# Fitting a nanobody to the charged face of a flavodoxin family protein

How does a binder grip a surface where charged side chains sit right beside nonpolar ones? Polar groups that lose their water need new partners, while oily patches need something to lie against. The helices, loops and strand edge at this site on a flavodoxin family protein from Clostridia pose both problems at once.

Target sequence: MVHILGLCASPRREGATDYALRMALEGAQGVSEEIETSMVTLAGKRIAPCTDCKACIRSHSWCVIPDDMRTLVEQLDRADGILVASPVYCMGPTPQLSAFCSRLRAIRDCFPGLLRGKFLAALAVGGTRNGGQETTVAAIHNLFGIRGMNLVTNEPREYMGGRVWSDDAGAEGAQRDTLGMAGAVSLGRRLAETTLIYSYGKQVWAQRQETTNP

Starting nanobody: EVQLVESGGGLVQPGGSLRLSCAASGFTFHFYPMSWVRQAPGKGLEWVATISAGSGNIYYVDSVKGRFTISRDNAKKSLYLQMNSLRAEDTAVYYCARSDTFSYRRARGLDFDHRGQGTLVTVSS

Predicted starting complex, target first:
């Protein structure tokens, strides 16, 4: 069983980004019965930015800030592939996502290598056509890629990730973006397919190592 | 308040057809996977079919495959079950059910957070 987690970085529930992410997860789910999907949202979560206090480093333990971060990190830990979706805020992802990512320094001792080798896909939803979706996708790639994740891009004609236009009309606006929605679905399919193929390859590689070293 | 109202049940002879409808209100319908579940007299709930929010993924219990068709109209906030080639064992109260928005799974089952009051389908000579 391969697990694909959608992380919705919107501060609003059931908006355009939430909807686009759900369509991408439908694409992922359709790849195989071996794919399981789930979704979490940052909406309504308490996530303070890192204060650079270094308590987690000195004590070799989890972050001292008592909020929703640990629960979210435990959900990321269960995933083999992660699809991160953000609305475009000032040509980049939401401050909520940046705060979330700043707190990941605390995984060093409690969840060593948590994101390393997992697959990442990025999806951005903007109110304007070509209005920061691509720069937001790139920023998501950087924010998570530095954790040793493997990036999964879209189909050749769909470029680097999901790029959805909502016309500031919420989920109904995103639904009307036929090309953007098709791109979101294909991105989810590619993430799940890549993650599944990799899981088979890991099994074969492990078997060959046993044969070589009897 | 989440409301799910089923209709279209009734008495039908074996081999006949019925189309069930479910009107949804009080939530953003097109965000949620939807299911039909049923309860035969004196028995527990049985999952029948599930359709994803975008209709891209559709699943059926084996006993209804090829005979039943689940569909949805997100603009009308409605869920449907077309039941053809009905059999006596299809006699049950049929419920429209909504799945949790934060746990999207390829699950065949009773993992739902709301259901309607049901509509009775009786298949009898």
């Amino acid at each position: 069983m391969v697990h694909i987690l959608g992380l919705c970085a919107s501060p609003r529930r059931e908006g355009a980004t939430d909807y686009a992410l759900r369509m991408a997860l439908e694409g992922a789910q359709g790849v195989s019965e071996e794919i399981e999907t789930s979704m979490v949202t940052l909406a309504g979560k308490r996530i303070a930015p890192c204060t650079d206090c270094k308590a987690c480093i000195r004590s070799h333990s989890w972050c001292v800030i008592p909020d929703d971060m640990r629960t979210l990190v435990e959900q990321l830990d269960r995933a083999d592939g992660i699809l991160v979706a953000s609305p475009v805020y000032c040509m980049g992802p939401t401050p909520q996502l940046s705060a979330f990512c700043s707190r990941l320094r605390a995984i060093r001792d409690c969840f060593p290598g948590l994101l390393r080798g997992k697959f990442l896909a990025a999806l951005a939803v903007g109110g304007t056509r070509n209005g920061g979706q691509e720069t937001t996708v790139a920023a998501i790639h950087n924010l998570f890629g530095i954790r040793g994740m493997n990036l999964v891009t879209n189909e050749p004609r769909e470029y680097m990730g999901g790029r959805v236009w909502s016309d500031d009309a919420g989920a109904e606006g995103a639904q009307r973006d036929t090309l953007g929605m098709a791109g979101a679905v294909s991105l989810g399919r590619r993430l799940a397919e890549t993650t599944l193929i990799y899981s088979y390859g890991k099994q074969v590689w492990a078997q060959r190592q046993e044969t070589t070293n009897p | 308040e989440v409301q799910l109202v089923e209709s279209g049940g009734g008495l039908v002879q074996p081999g006949g057809s019925l189309r069930l409808s479910c009107a949804a209100s009080g939530f953003t319908f097109h965000f949620y996977p939807m299911s039909w579940v049923r309860q035969a007299p004196g028995k527990g709930l049985e999952w029948v079919a599930t359709i994803s929010a975008g209709s891209g993924n559709i699943y059926y219990v084996d006993s209804v495959k090829g005979r039943f068709t689940i569909s949805r109209d997100n603009a009308k906030k409605s869920l449907y079950l077309q039941m053809n080639s009905l059999r006596a064992e299809d006699t049950a109260v049929y419920y429209c059910a909504r799945s949790d928005t934060f746990s999207y799974r390829r699950a065949r089952g009773l993992d739902f957070d709301h259901r309607g009051q049901g509509t009775l389908v009786t298949v009898s000579s």

All structures and binding outcomes here are computed predictions, not measurements. Residues are numbered sequentially along each chain, not by an antibody scheme. Each mutant is made from the working design, the best one so far.

## Across the binding loops

The first mutant combines F31L and Y104L. In CDR1, binder Phe31 nestles among target Glu14, Asp18, Tyr19, Arg22 and Ala171, and its backbone hydrogen-bonds to Arg22. In CDR3, Tyr104 rests on target Gln29. With both leucines in place, the binder is predicted to bind less well. No reliable pose emerges. Leucine may be a poor substitute for a flat ring, but either change could be responsible.

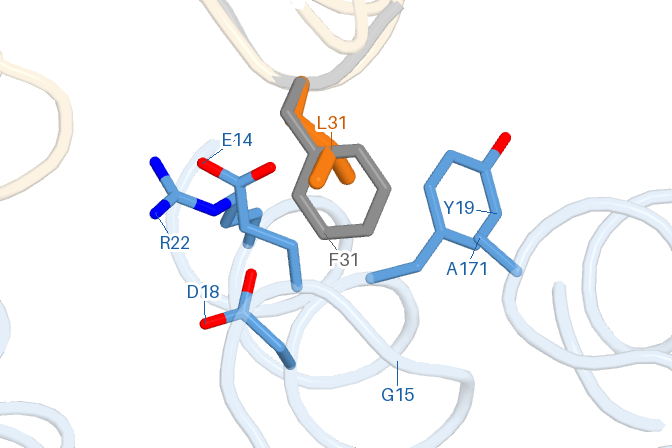
F31L, with the old side chain gray and the new one orange, sits among blue target residues including Tyr19 and Arg22. Only one of the repeated predictions is pictured each time, with dashes for its possible hydrogen bonds; the description keeps to bonds found in a majority of the models.

N57D alters a CDR2 asparagine that hydrogen-bonds to the backbone of target Glu26. The computed verdict is strongly unfavorable, and the binder cannot be placed with confidence. Aspartate has nearly the same shape but no amide donor, so it probably forfeits that bond while bringing negative charge close to a glutamate.

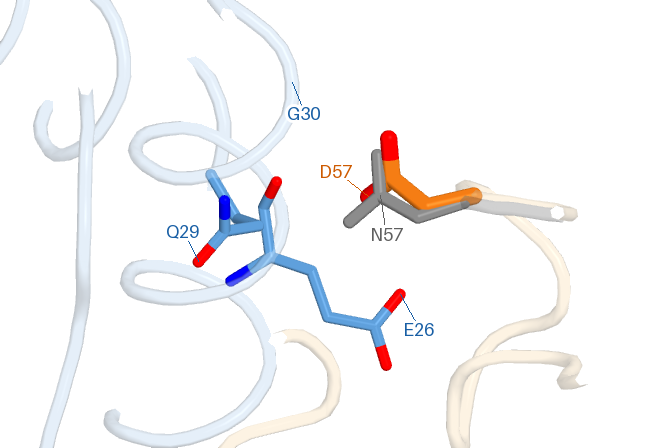
N57D is overlaid on the earlier pose beside target Glu26, Gln29 and Gly30.

F31E and T101A replace the CDR1 ring and a CDR3 threonine whose backbone bonds to target Arg22. This mutant is expected to engage far less tightly than the working design. Its contacts are uncertain. A carboxylate near target Glu14 and Asp18 is a plausible cause, though the alanine may contribute.

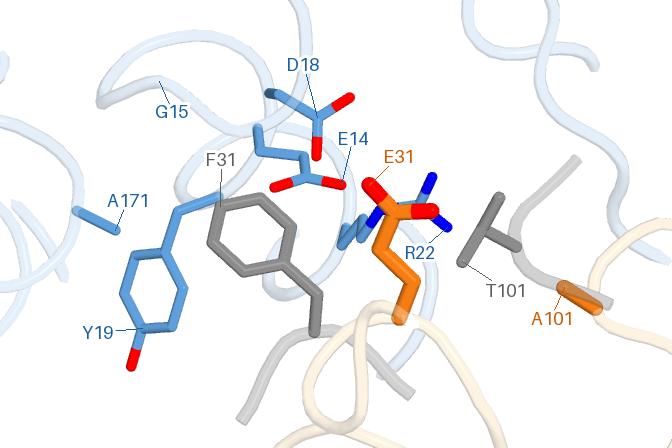
The F31E, T101A mutant is shown with target Glu14, Asp18, Tyr19 and Arg22.

F31D changes only the ring lying against target Tyr19 and its neighbors. The predicted effect is severely detrimental, leaving no dependable pose. Here position 31 alone accounts for the loss. Although target Arg22 offers a positive charge, this patch seems to prefer a broad nonpolar face to a small acid.

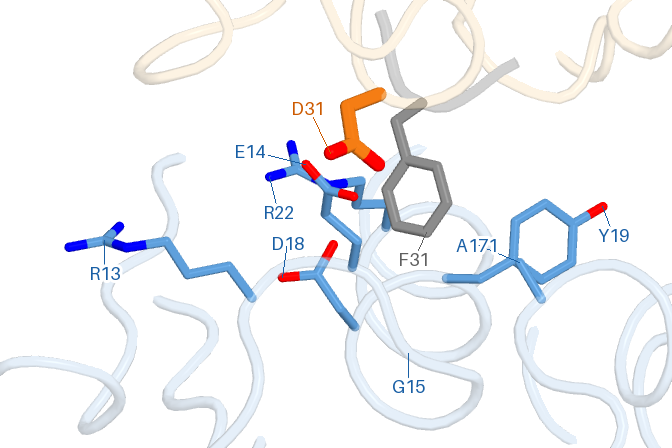
F31D appears among target residues including Glu14, Asp18, Tyr19 and Arg22.

T28S and T101E alter two binder threonines: Thr28 hydrogen-bonds to target Glu14, and the Thr101 backbone to target Arg22. With this pair, modelled binding is much worse, and the geometry is unresolved. Serine keeps a hydroxyl, so the new glutamate is the more natural suspect, but neither change is tested alone.

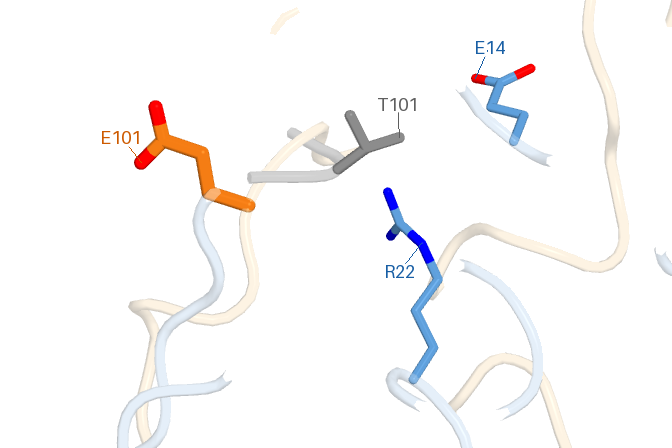
T101E is shown with target Glu14 and Arg22.

## The edges of the site

R106S shortens a CDR3 arginine that hydrogen-bonds to the backbones of target Gln29 and Ser32 and leans on Glu33. The prediction is roughly neutral, so the starting sequence remains the working design. Ser106 finds no lasting contact. Binder Arg108 loses its salt bridge to target Glu33, while binder Arg105 now lies against that glutamate. This reshuffling may compensate, or the lost contacts may be worth little.

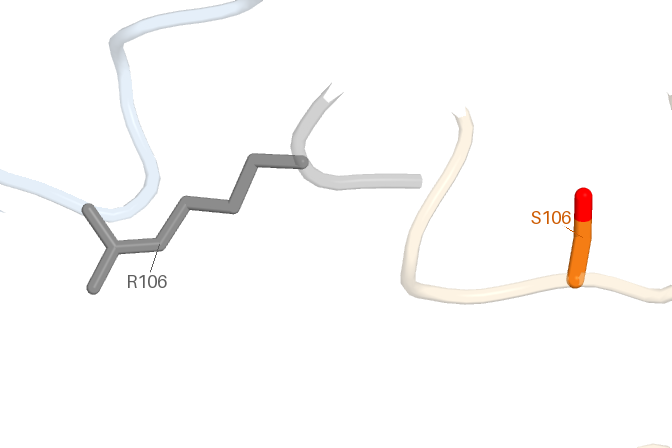
R106S is shown with the old binder overlaid on the new pose and no target residue close enough to draw.

H30D replaces a CDR1 histidine that touches target Tyr19 and Gln175 and hydrogen-bonds to the latter. The mutant is predicted to engage far more tightly, and it becomes the working design. Asp30 keeps the Gln175 bond without the packing, and binder Gly56 loses its backbone bond to target Glu26. A compact carboxylate may be a better acceptor for the glutamine's amide, but the contacts alone do not explain so large a gain.

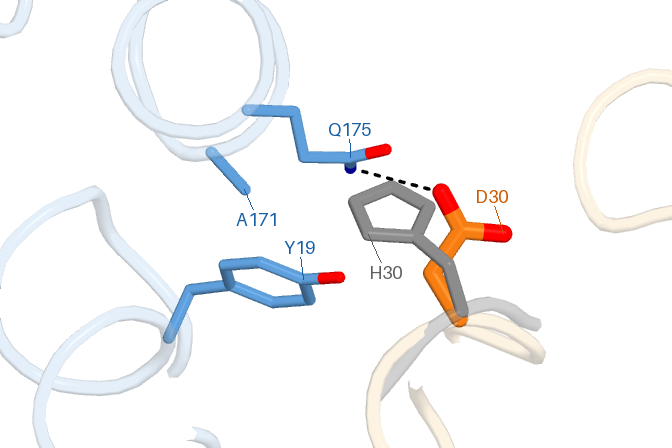
H30D is shown beside target Tyr19, Ala171 and Gln175.

Y32K swaps out a CDR1 tyrosine that hydrogen-bonds to target Glu14. Its computed effect is about neutral, and it is not kept. Despite their opposite charges, Lys32 does not settle against Glu14 or any other target residue, while the binder's Gly56 bond returns. The tyrosine's hydrogen bond appears dispensable, perhaps because water can replace it.

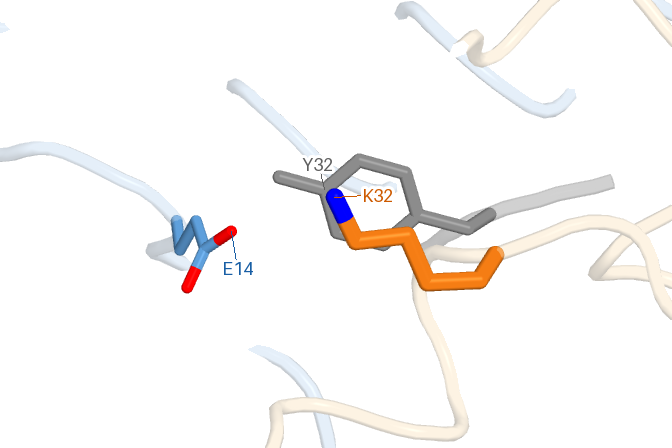
Y32K is shown with target Glu14.

## The central helix and neighboring strand

A53S and G54Y enlarge two CDR2 residues whose backbones hydrogen-bond to target Glu26. With both in place, predicted binding is far worse, and no trustworthy pose results. Glycine permits backbone angles that other residues resist, so tyrosine could distort this turn or crowd the target helix. The serine's share is unknown.

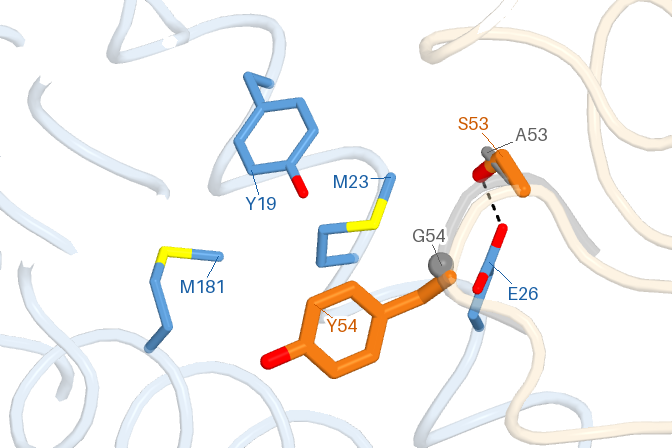
G54Y and A53S appear with target Tyr19, Met23, Glu26 and Met181.

Y32G and F102S remove two binder rings. Tyr32 bonds to target Glu14, while Phe102 in CDR3 lies against target Arg22, Leu25 and Met39. The modelled verdict is strongly unfavorable, with no clear binding arrangement. Since position 32 tolerates lysine, the loss of Phe102's nonpolar packing is a plausible cause, although glycine could also loosen CDR1.

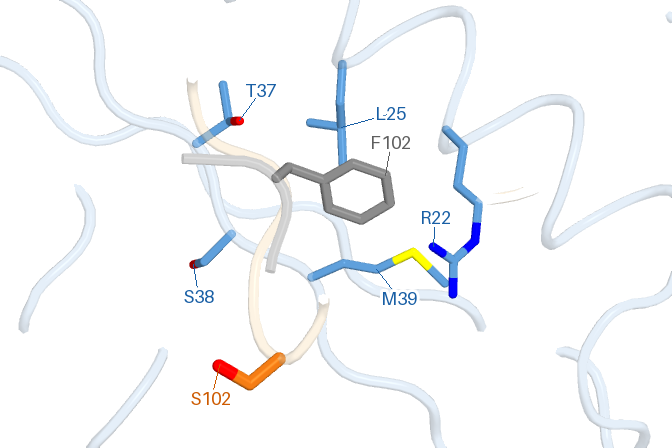
F102S is overlaid on the earlier pose near target Arg22, Leu25 and Met39.

A53Y and G54Y put two tyrosines into the turn whose backbone holds target Glu26. This binder is expected to engage much less tightly than the working design, and its placement is uncertain. Both mutants of this turn share G54Y, which suggests that bulk fits poorly there, but each also changes position 53.

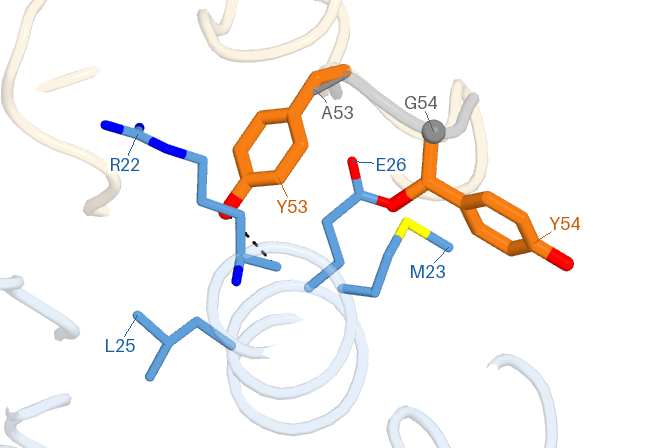
G54Y and A53Y appear with target Arg22, Met23, Leu25 and Glu26.

S52T and S103R replace two binder serines. Ser52 hydrogen-bonds to target Glu26 and sits against it, while Ser103 only grazes target Gln29, Glu36 and Thr37. The predicted effect is detrimental. Thr52 preserves the Glu26 contacts, Arg103 brushes target Thr37 and Ser38, and binder Gly56 regains its bond. The pose also shifts, so the added bulk may disturb the overall fit, though no individual contact explains the decline.

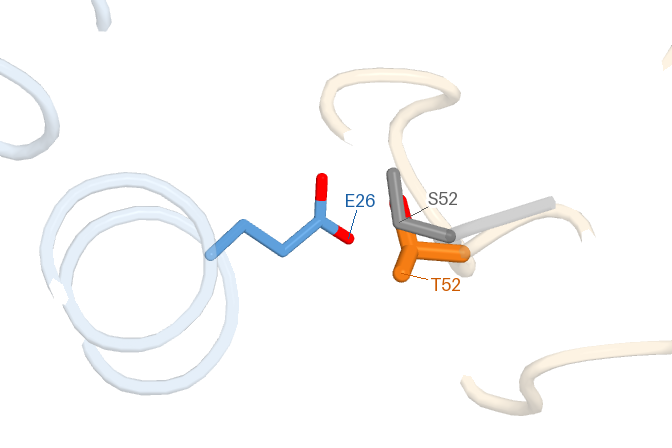
S52T is shown beside target Glu26.

T101P and Y104R alter CDR3, where Thr101 now has no persistent target contact and Tyr104 just skims target Gln29. With these changes, the binder is predicted to bind far worse, and it has no reliable pose. Such faint contacts cannot explain the drop. Proline may force the loop into another shape, or the tyrosine may help support it.

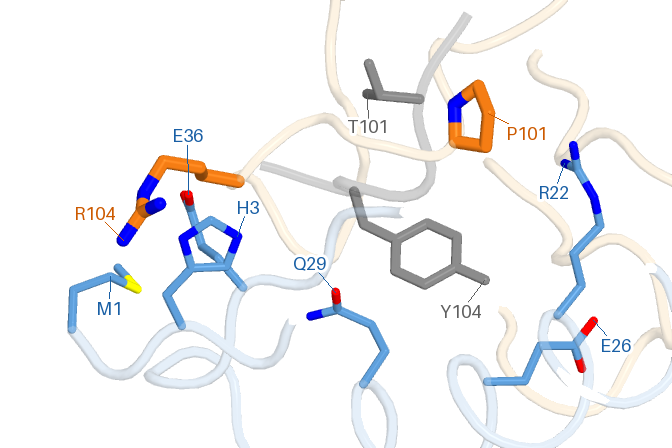
Y104R and T101P are overlaid on the earlier pose with target residues including Arg22, Glu26, Gln29 and Glu36.

## Where CDR1 and CDR2 meet the helices

F31D is now made beside Asp30, again replacing the ring among target Glu14, Asp18, Tyr19, Arg22 and Ala171. The computed verdict is once more strongly unfavorable, with contacts too uncertain to read. An acid that suits position 30 does not suit its neighbor, probably because it sacrifices packing and faces the target's own acids.

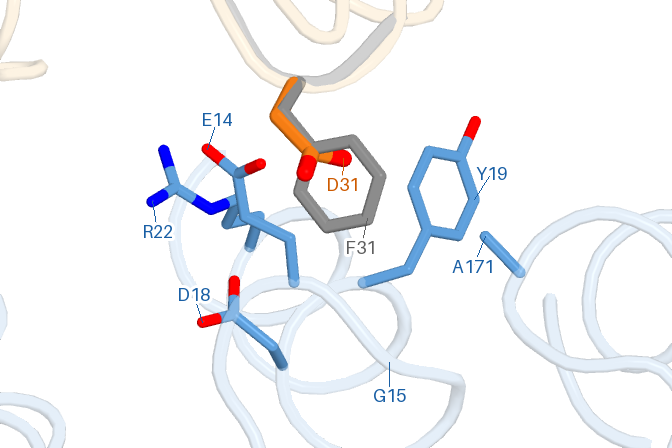
F31D is overlaid on the earlier pose among target Glu14, Asp18, Tyr19 and Arg22.

D30V exchanges the aspartate that bonds to target Gln175 for a nonpolar branch. The mutant is predicted to engage less tightly than the working design. Val30 touches target Tyr19, but the hydrogen bond is gone. Histidine and valine both reach Tyr19 and both trail aspartate, suggesting that a small charged acceptor matters more here than packing.

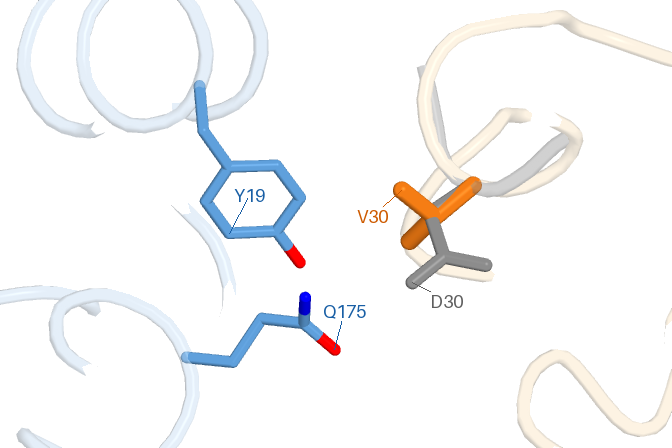
D30V is shown with target Tyr19 and Gln175.

T28I and S55T change one residue in each loop. Binder Thr28 now both hydrogen-bonds to and rests on target Glu14, while Ser55 only brushes target Glu26. The predicted effect is favorable, and both changes are kept.

Ile28 stays against Glu14 without the hydrogen bond. Thr55 bonds to Glu26 through both backbone and side chain, and presses against it and target Val185. In CDR3, Asp100 gains a backbone bond to target Arg22 as Phe31 loses its own, and Thr101 bonds to the backbone of target Thr37 and touches Ser38. The extra methyl on Thr55 may add packing and steady its hydroxyl, but the gain belongs to the pair.

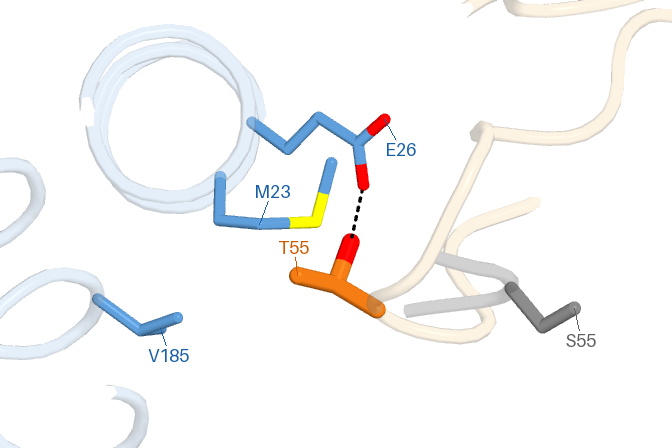
S55T is shown with target Met23, Glu26 and Val185.

## The whole interface

The best design carries T28I, H30D and S55T. It is predicted to bind far better than the start, with moderate confidence in the modelled interface.

Final nanobody: EVQLVESGGGLVQPGGSLRLSCAASGFIFDFYPMSWVRQAPGKGLEWVATISAGTGNIYYVDSVKGRFTISRDNAKKSLYLQMNSLRAEDTAVYYCARSDTFSYRRARGLDFDHRGQGTLVTVSS

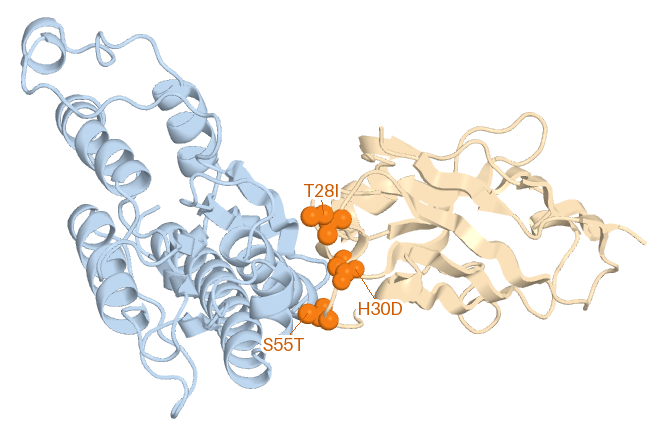
The final complex shows the target in pale blue and the binder in pale orange, with side chains that differ from the start as orange spheres.

In CDR1, the predictions favor phenylalanine at binder position 31, against target Tyr19 and Arg22, and aspartate at 30, facing target Gln175. In CDR2, they favor a compact turn that surrounds target Glu26 with hydrogen-bond donors: the Ser52 hydroxyl, the Ala53 and Gly54 backbones, and the Asn57 amide. Threonine at 55 is favored together with isoleucine at 28.

In CDR3, the favored design pairs Asp100 with target Arg22 and Arg105 with target Glu36, and keeps Thr101 and the aromatic Phe102 by the strand at target Thr37. Binder positions 32 and 106 look more forgiving. The clearest things to avoid are acids at 31 or 57 and valine in place of Asp30. Paired changes also argue, less directly, against bulk at 53 and 54, replacing Thr101, and removing the rings at 102 and 104.